# Designing a minibinder against a crab cyclophilin-type protein

Our target is a PPIase cyclophilin-type domain-containing protein from Eubrachyura.

Target sequence: MLVMDDLHQLSTQMKELVPACPPCLVFMDLAWPGSARRRVLIHLTHDTPRGQQFLLLCTGQQGPSYANTRLFKLVKEGRPGERVWGGDYEYNNGMGGAALLPDLDKGEYGKSTKAGGLWWWWGRGPARGAQFTITINDCPKGVERPVFGEVVEGLDSVEAAARHRPITEVTVVECGVVLWN

Starting minibinder: MSKLDIEVTFRLARSLGVSREELIEYARELARKIVKELGLENVEINIHIALTSDGSIYIYIRIIEEDE

All the structures and outcomes we discuss come from computation, and none has been measured in an experiment.

## Around the target's Trp180

We begin with I47M, on the binder's second strand, where Ile47 rests against the target's Trp180. The change is likely a wash. Methionine reaches the same tryptophan, which suggests that either greasy side chain can cover this part of the ring. We keep the starting design as the current lead.

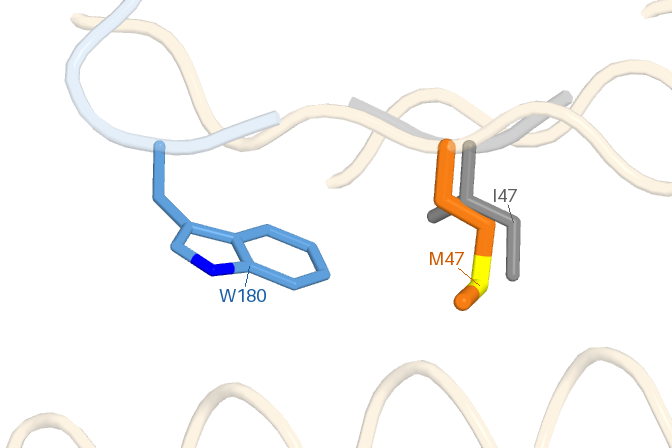
I47M beside the target's Trp180, with the old side chain in gray, the new one in orange and target residues in blue. The close-ups each come from a single predicted structure, whose polar contacts are dashed; the text follows the consensus of the predictions, so the two can differ.

Next comes K3E+S15N+I24E. The binder's Lys3 has no lasting contact, its Ser15 grazes the target's Leu7, and its Ile24, on the first helix, leans on the target's Trp180. The predicted effect is a looser hold. The variant cannot be placed reliably on the target, so we have no new contacts to read. A charged glutamate against the tryptophan is a plausible culprit, but the three changes come together and we cannot single one out.

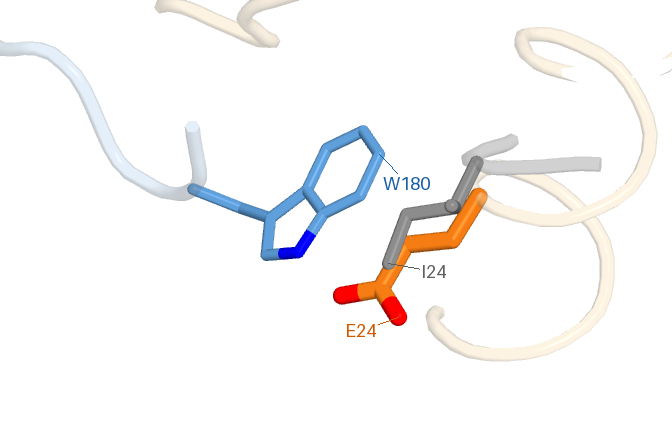
I24E shown with the target's Trp180.

## The paired strand and the loop beyond it

The binder's second strand pairs, backbone to backbone, with the target's last strand. T52A sits near its far end, where Thr52 only brushes the target's Phe27, Glu174, Cys175 and Gly176. This variant is probably a better binder. Ala52 settles against Glu174, and I would infer that a lone methyl group fits this close approach more easily than branched threonine does. T52A goes into the current lead.

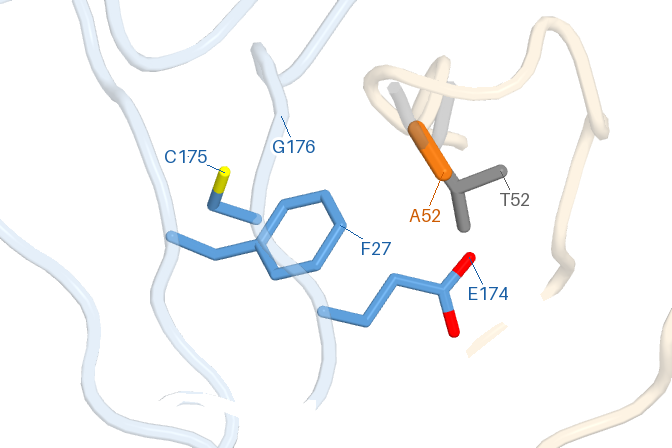
T52A among the target's Phe27, Glu174, Cys175 and Gly176.

Two positions back, A50G removes the methyl group that touches the target's Phe27. Versus the current lead, this is probably an equally good binder. Gly50 makes only glancing contacts, and the binder's Ile24 and Ile47 lose the target's Trp180. Meanwhile, the binder's Arg20 moves onto that ring and its Glu7 gains a hydrogen bond to the backbone of the target's Arg39. The gains may offset the losses, and we stay with alanine.

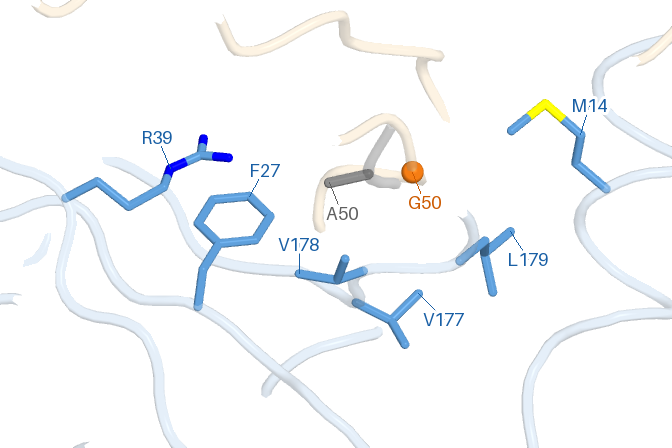
A50G with the target's Phe27, Arg39 and Val177 to Leu179.

A50R puts a long, charged side chain at that same spot beside the target's Phe27. It is likely a setback. Arg50 reaches the target's Phe27, Val178 and Arg39, bringing two positive charges together. The binder repositions, and its His48 loses both a hydrogen bond to that arginine and contact with the target's Leu41. Since alanine and glycine both serve here, bulk, repulsion or both may be the trouble.

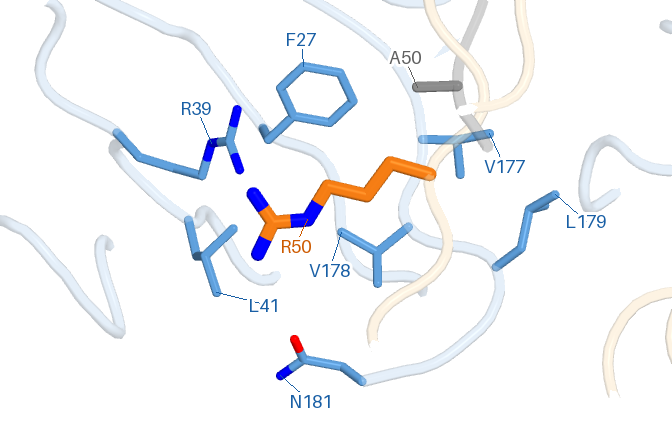
A50R near the target's Phe27, Arg39, Leu41 and Val178.

On the binder's third strand, we try I57L, where Ile57 meets Met14 on a target helix. The modelled hold is neither tighter nor looser. Leucine keeps Met14 and also reaches the target's Leu10, so this nonpolar patch seems to accept either shape. Isoleucine stays.

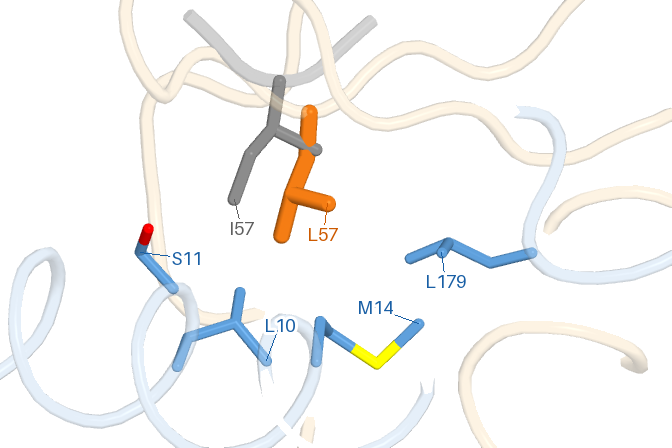
I57L facing the target's Leu10 and Met14.

Now take S53Q, in the loop after the binder's second strand. Ser53 touches the target's Thr59 and forms a backbone hydrogen bond with its Cys175. The variant is probably a better binder. Glutamine preserves both interactions, extends across the target's Ser65, Ala67 and Cys175, and hydrogen-bonds to its Glu174. A longer polar side chain apparently covers surface that serine cannot reach. We carry S53Q forward.

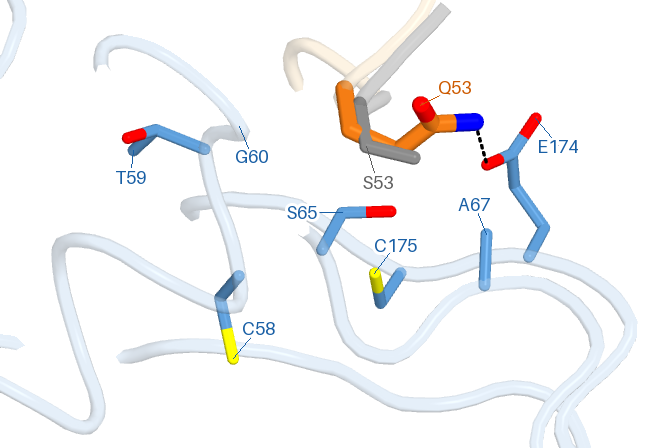
S53Q with the target's Thr59, Ser65, Ala67, Glu174 and Cys175.

## The helix and the flanking strands

R20L changes a residue on the binder's first helix that lies against the target's Leu17. Compared with the current lead, this is probably the stronger binder. Leu20 turns to the target's Trp180 instead. The neighborhood is largely hydrophobic, and leucine presumably covers the ring without the cost of bringing a charge along. R20L joins the current lead.

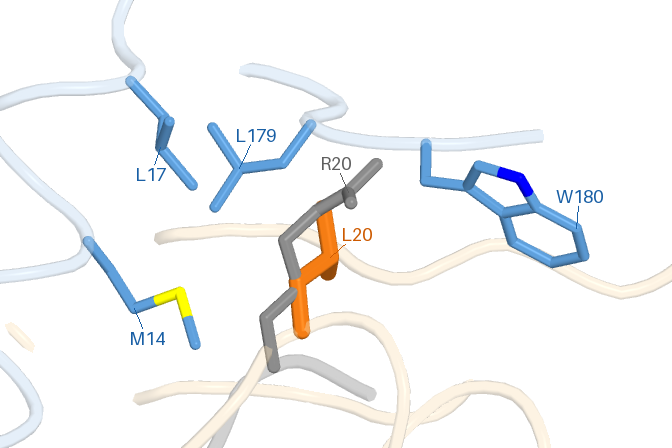
R20L beside the target's Met14, Leu17, Leu179 and Trp180.

Consider I24F+D54Y+Y60Q. The binder's Ile24 touches the target's Trp180, and its loop residue Asp54 sits near the like-charged Glu174. Its Tyr60, on the third strand, lies along the target's Arg39 and hydrogen-bonds to Glu153. The combination is likely a setback.

Phe24 reaches the target's Trp180 and Asn181, and Tyr54 finds its Ala67, but Gln60 hardly engages either of the tyrosine's partners. The binder's Ile47 also loses Trp180, and its Gln53 lets go of Ser65 and the bond to Glu174. Giving up Tyr60 may be costly, although this variant does not isolate it.

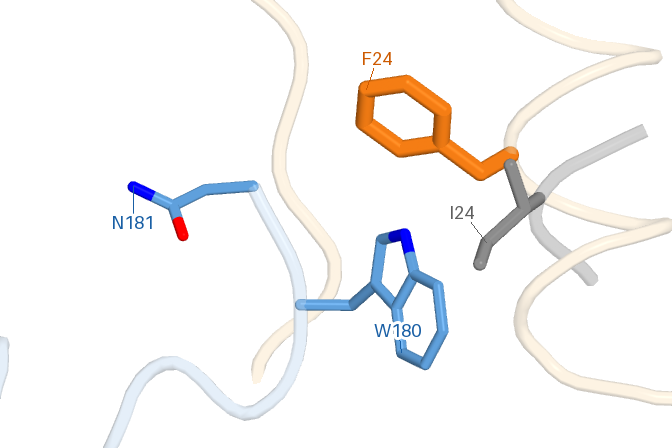
I24F next to the target's Trp180 and Asn181.

E7Q+A52Y+R62Y touches all three binder strands. Glu7 skims the target's Arg38 and Arg39, Ala52 sits against its Glu174, and Arg62 forms a salt bridge with its Glu153. The predicted hold is far looser.

Neither Gln7 nor Tyr62 keeps a dependable contact, while Tyr52 meets the target's Phe27 and Glu174 and hydrogen-bonds to Arg39. The binder moves, and its His48 comes away from the target's Arg39, Leu41 and Val178. Crowding at position 52 and the lost salt bridge are both reasonable suspects. Notice that a residue can gain contacts while the design as a whole suffers.

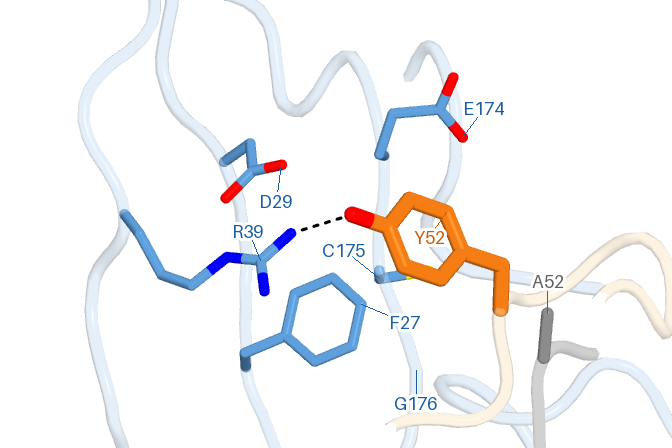
A52Y among the target's Phe27, Asp29, Arg39 and Glu174.

## Along the strands and the target's helix

With N46H we visit the near end of the binder's second strand, where Asn46 just grazes the target's Glu153. This is probably a neutral change. Histidine is equally peripheral, which may be why it makes no clear difference. We keep asparagine.

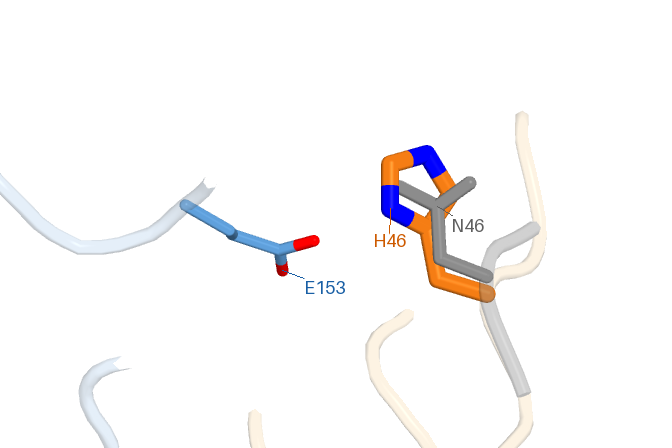
N46H near the target's Glu153.

R14L alters a binder loop residue that touches the target's Val3. Against the current lead, it is probably an equally good binder. Leu14 contacts the target's Leu7 instead, and the binder's Leu16 picks up Asp6, while its Ile57 loses a contact it now has with Leu10. This looks like an even trade along the target's helix, and we leave it aside.

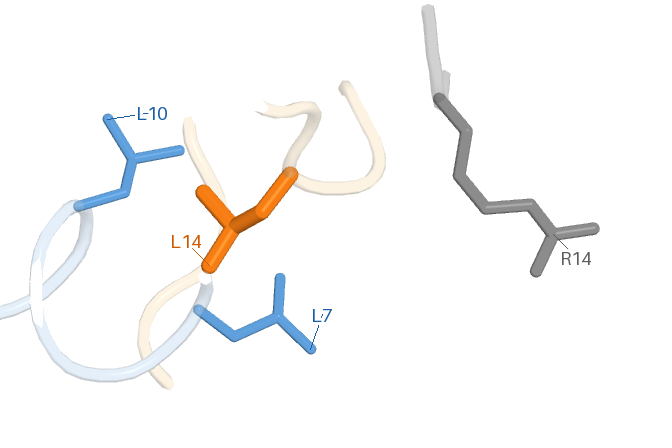
R14L by the target's Leu7 and Leu10, with the earlier binder superimposed on the new pose.

We turn to H48M, on the paired strand. The binder's His48 hydrogen-bonds to the target's Arg39 and nestles among Arg39, Leu41, Val178 and Asn181. The change is likely a wash. Methionine gives up the hydrogen bond but touches all the same neighbors, so filling this space may matter more than the bond does. Elsewhere, the binder's Tyr58 gains a bond to the target's Arg37 as its Tyr60 loses one to Glu153. Histidine remains.

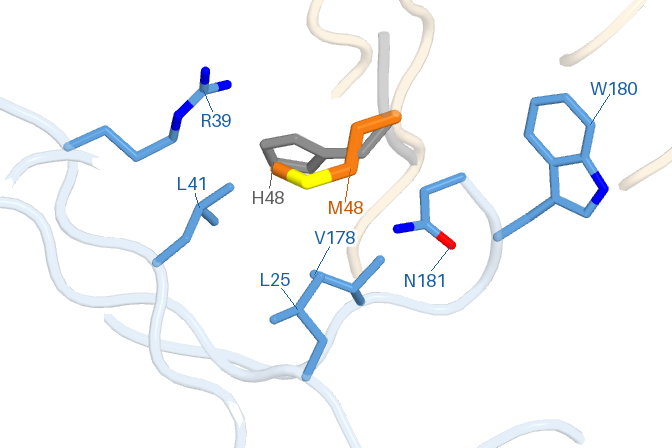
H48M surrounded by the target's Arg39, Leu41, Val178 and Asn181.

I57V shortens the binder side chain that touches the target's Leu10 and Met14. The predicted grip is essentially unchanged. Valine retains only Met14. Isoleucine, leucine and valine all fare alike here, suggesting that reaching Leu10 adds little. The current lead stands.

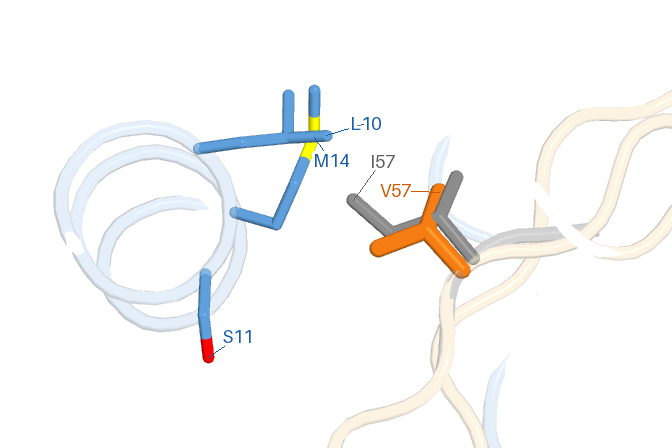
I57V facing the target's Leu10 and Met14.

A52T restores the original threonine where the binder's Ala52 rests on the target's Glu174. This is probably a worse binder. Thr52 still touches Glu174, and the binder's Arg11 gains a salt bridge to it, but its Gln53 loses the target's Thr59. The contacts alone do not settle the cause. Still, alanine comes out ahead of threonine in both directions, which supports the idea that space is tight.

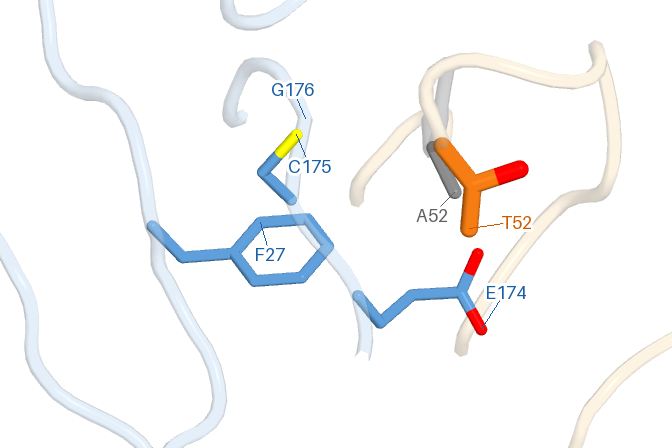
A52T with the target's Phe27, Glu174, Cys175 and Gly176.

## Near the target's Arg39 and Glu174

Here is R14L+D54K+Y58H. The binder's Arg14 touches the target's Val3, and its Asp54 lies near the negative Glu174. Its Tyr58, on the third strand, both rests on and hydrogen-bonds to that glutamate. Versus the current lead, the variant is probably the stronger binder.

Leu14 only brushes the target's helix, and Lys54 has no persistent partner, though the acid near Glu174 is gone. His58 touches the target's Phe27 and hydrogen-bonds to both Arg39 and Glu174. The binder's Arg11 gains a salt bridge to Glu174, while its Ala52 and Gln53 lose their contact and hydrogen bond with it, respectively. The histidine bridge is an appealing explanation, but this variant cannot apportion credit. We carry all three changes forward.

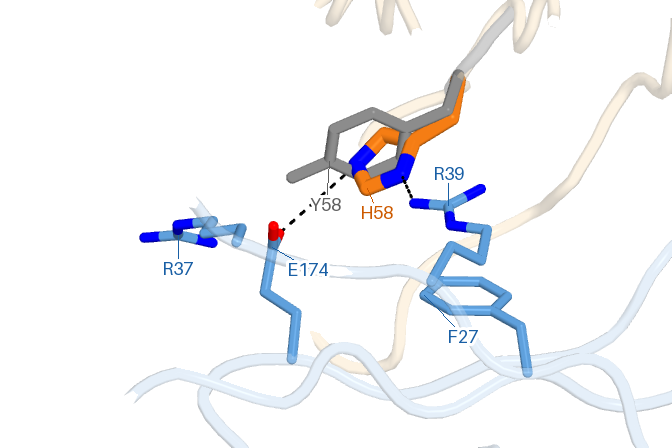
Y58H among the target's Phe27, Arg37, Arg39 and Glu174.

K54S replaces that unpartnered lysine in the binder's loop. It is likely a wash. Serine finds no regular partner either, so a positive charge here seems unnecessary. We retain lysine.

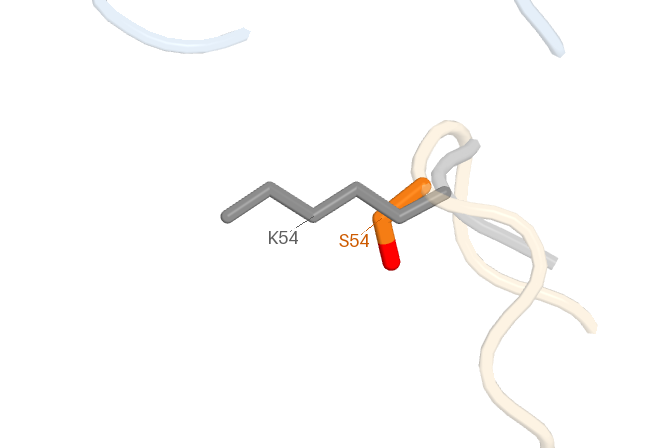
K54S, with no target residue near enough to be drawn.

H58Y puts tyrosine back where the binder's His58 touches the target's Phe27 and links Arg39 with Glu174. The predicted hold is looser. Tyrosine bonds to Glu174 but misses Arg39 and Phe27. The binder's Ala52 and Gln53 recover their interactions with Glu174, but its Arg11 loses the salt bridge and its Glu7 loses the bond to Arg39's backbone. This single change shows that histidine contributes, perhaps because its compact ring can both donate and accept hydrogen bonds between oppositely charged neighbors. We keep His58.

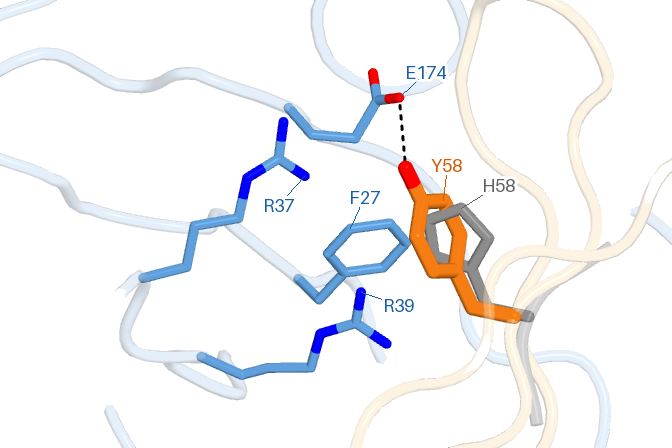
H58Y with the target's Phe27, Arg37, Arg39 and Glu174.

## The whole interface

The best design overall carries R14L+R20L+T52A+S53Q+D54K+Y58H. It is predicted to bind far better than the starting design, and its modelled interface is a confident one.

Final sequence: MSKLDIEVTFRLALSLGVSLEELIEYARELARKIVKELGLENVEINIHIALAQKGSIHIYIRIIEEDE

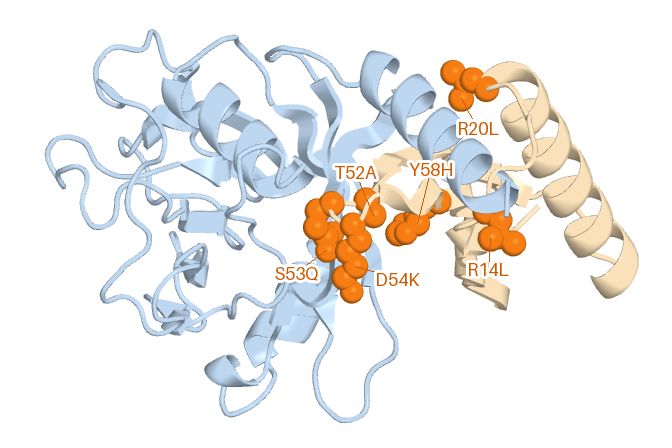
The final complex, with the target in pale blue, the binder in pale orange and the side chains that differ from the start as orange spheres.

So what does this target want? The predictions favor a binder that pairs its backbone, through Ile49, Leu51 and Gln53, with the target's strand from Cys175 to Trp180. Along that stretch, they favor small side chains: alanine or glycine at binder position 50 and alanine at 52. Position 48 takes histidine or methionine, and the long, polar glutamine beats serine at 53.

They also favor hydrophobic cover for the target's Trp180, supplied by the binder's Leu20, Ile24 and Ile47, and an aliphatic residue at binder position 57 against the target's Met14. Between the target's Arg39 and Glu174, histidine is preferred to tyrosine at binder position 58. The binder's Tyr60 and Arg62, which engage the target's Glu153, seem worth keeping, though neither is tested alone. Binder positions 14, 46 and 54 tolerate the single changes tried.

The predictions argue against arginine at binder position 50, beside the target's Arg39, and against extra bulk at 52. They also prefer leucine to arginine at binder position 20 and, more tentatively, warn against an acid at 24, where the binder meets the target's Trp180.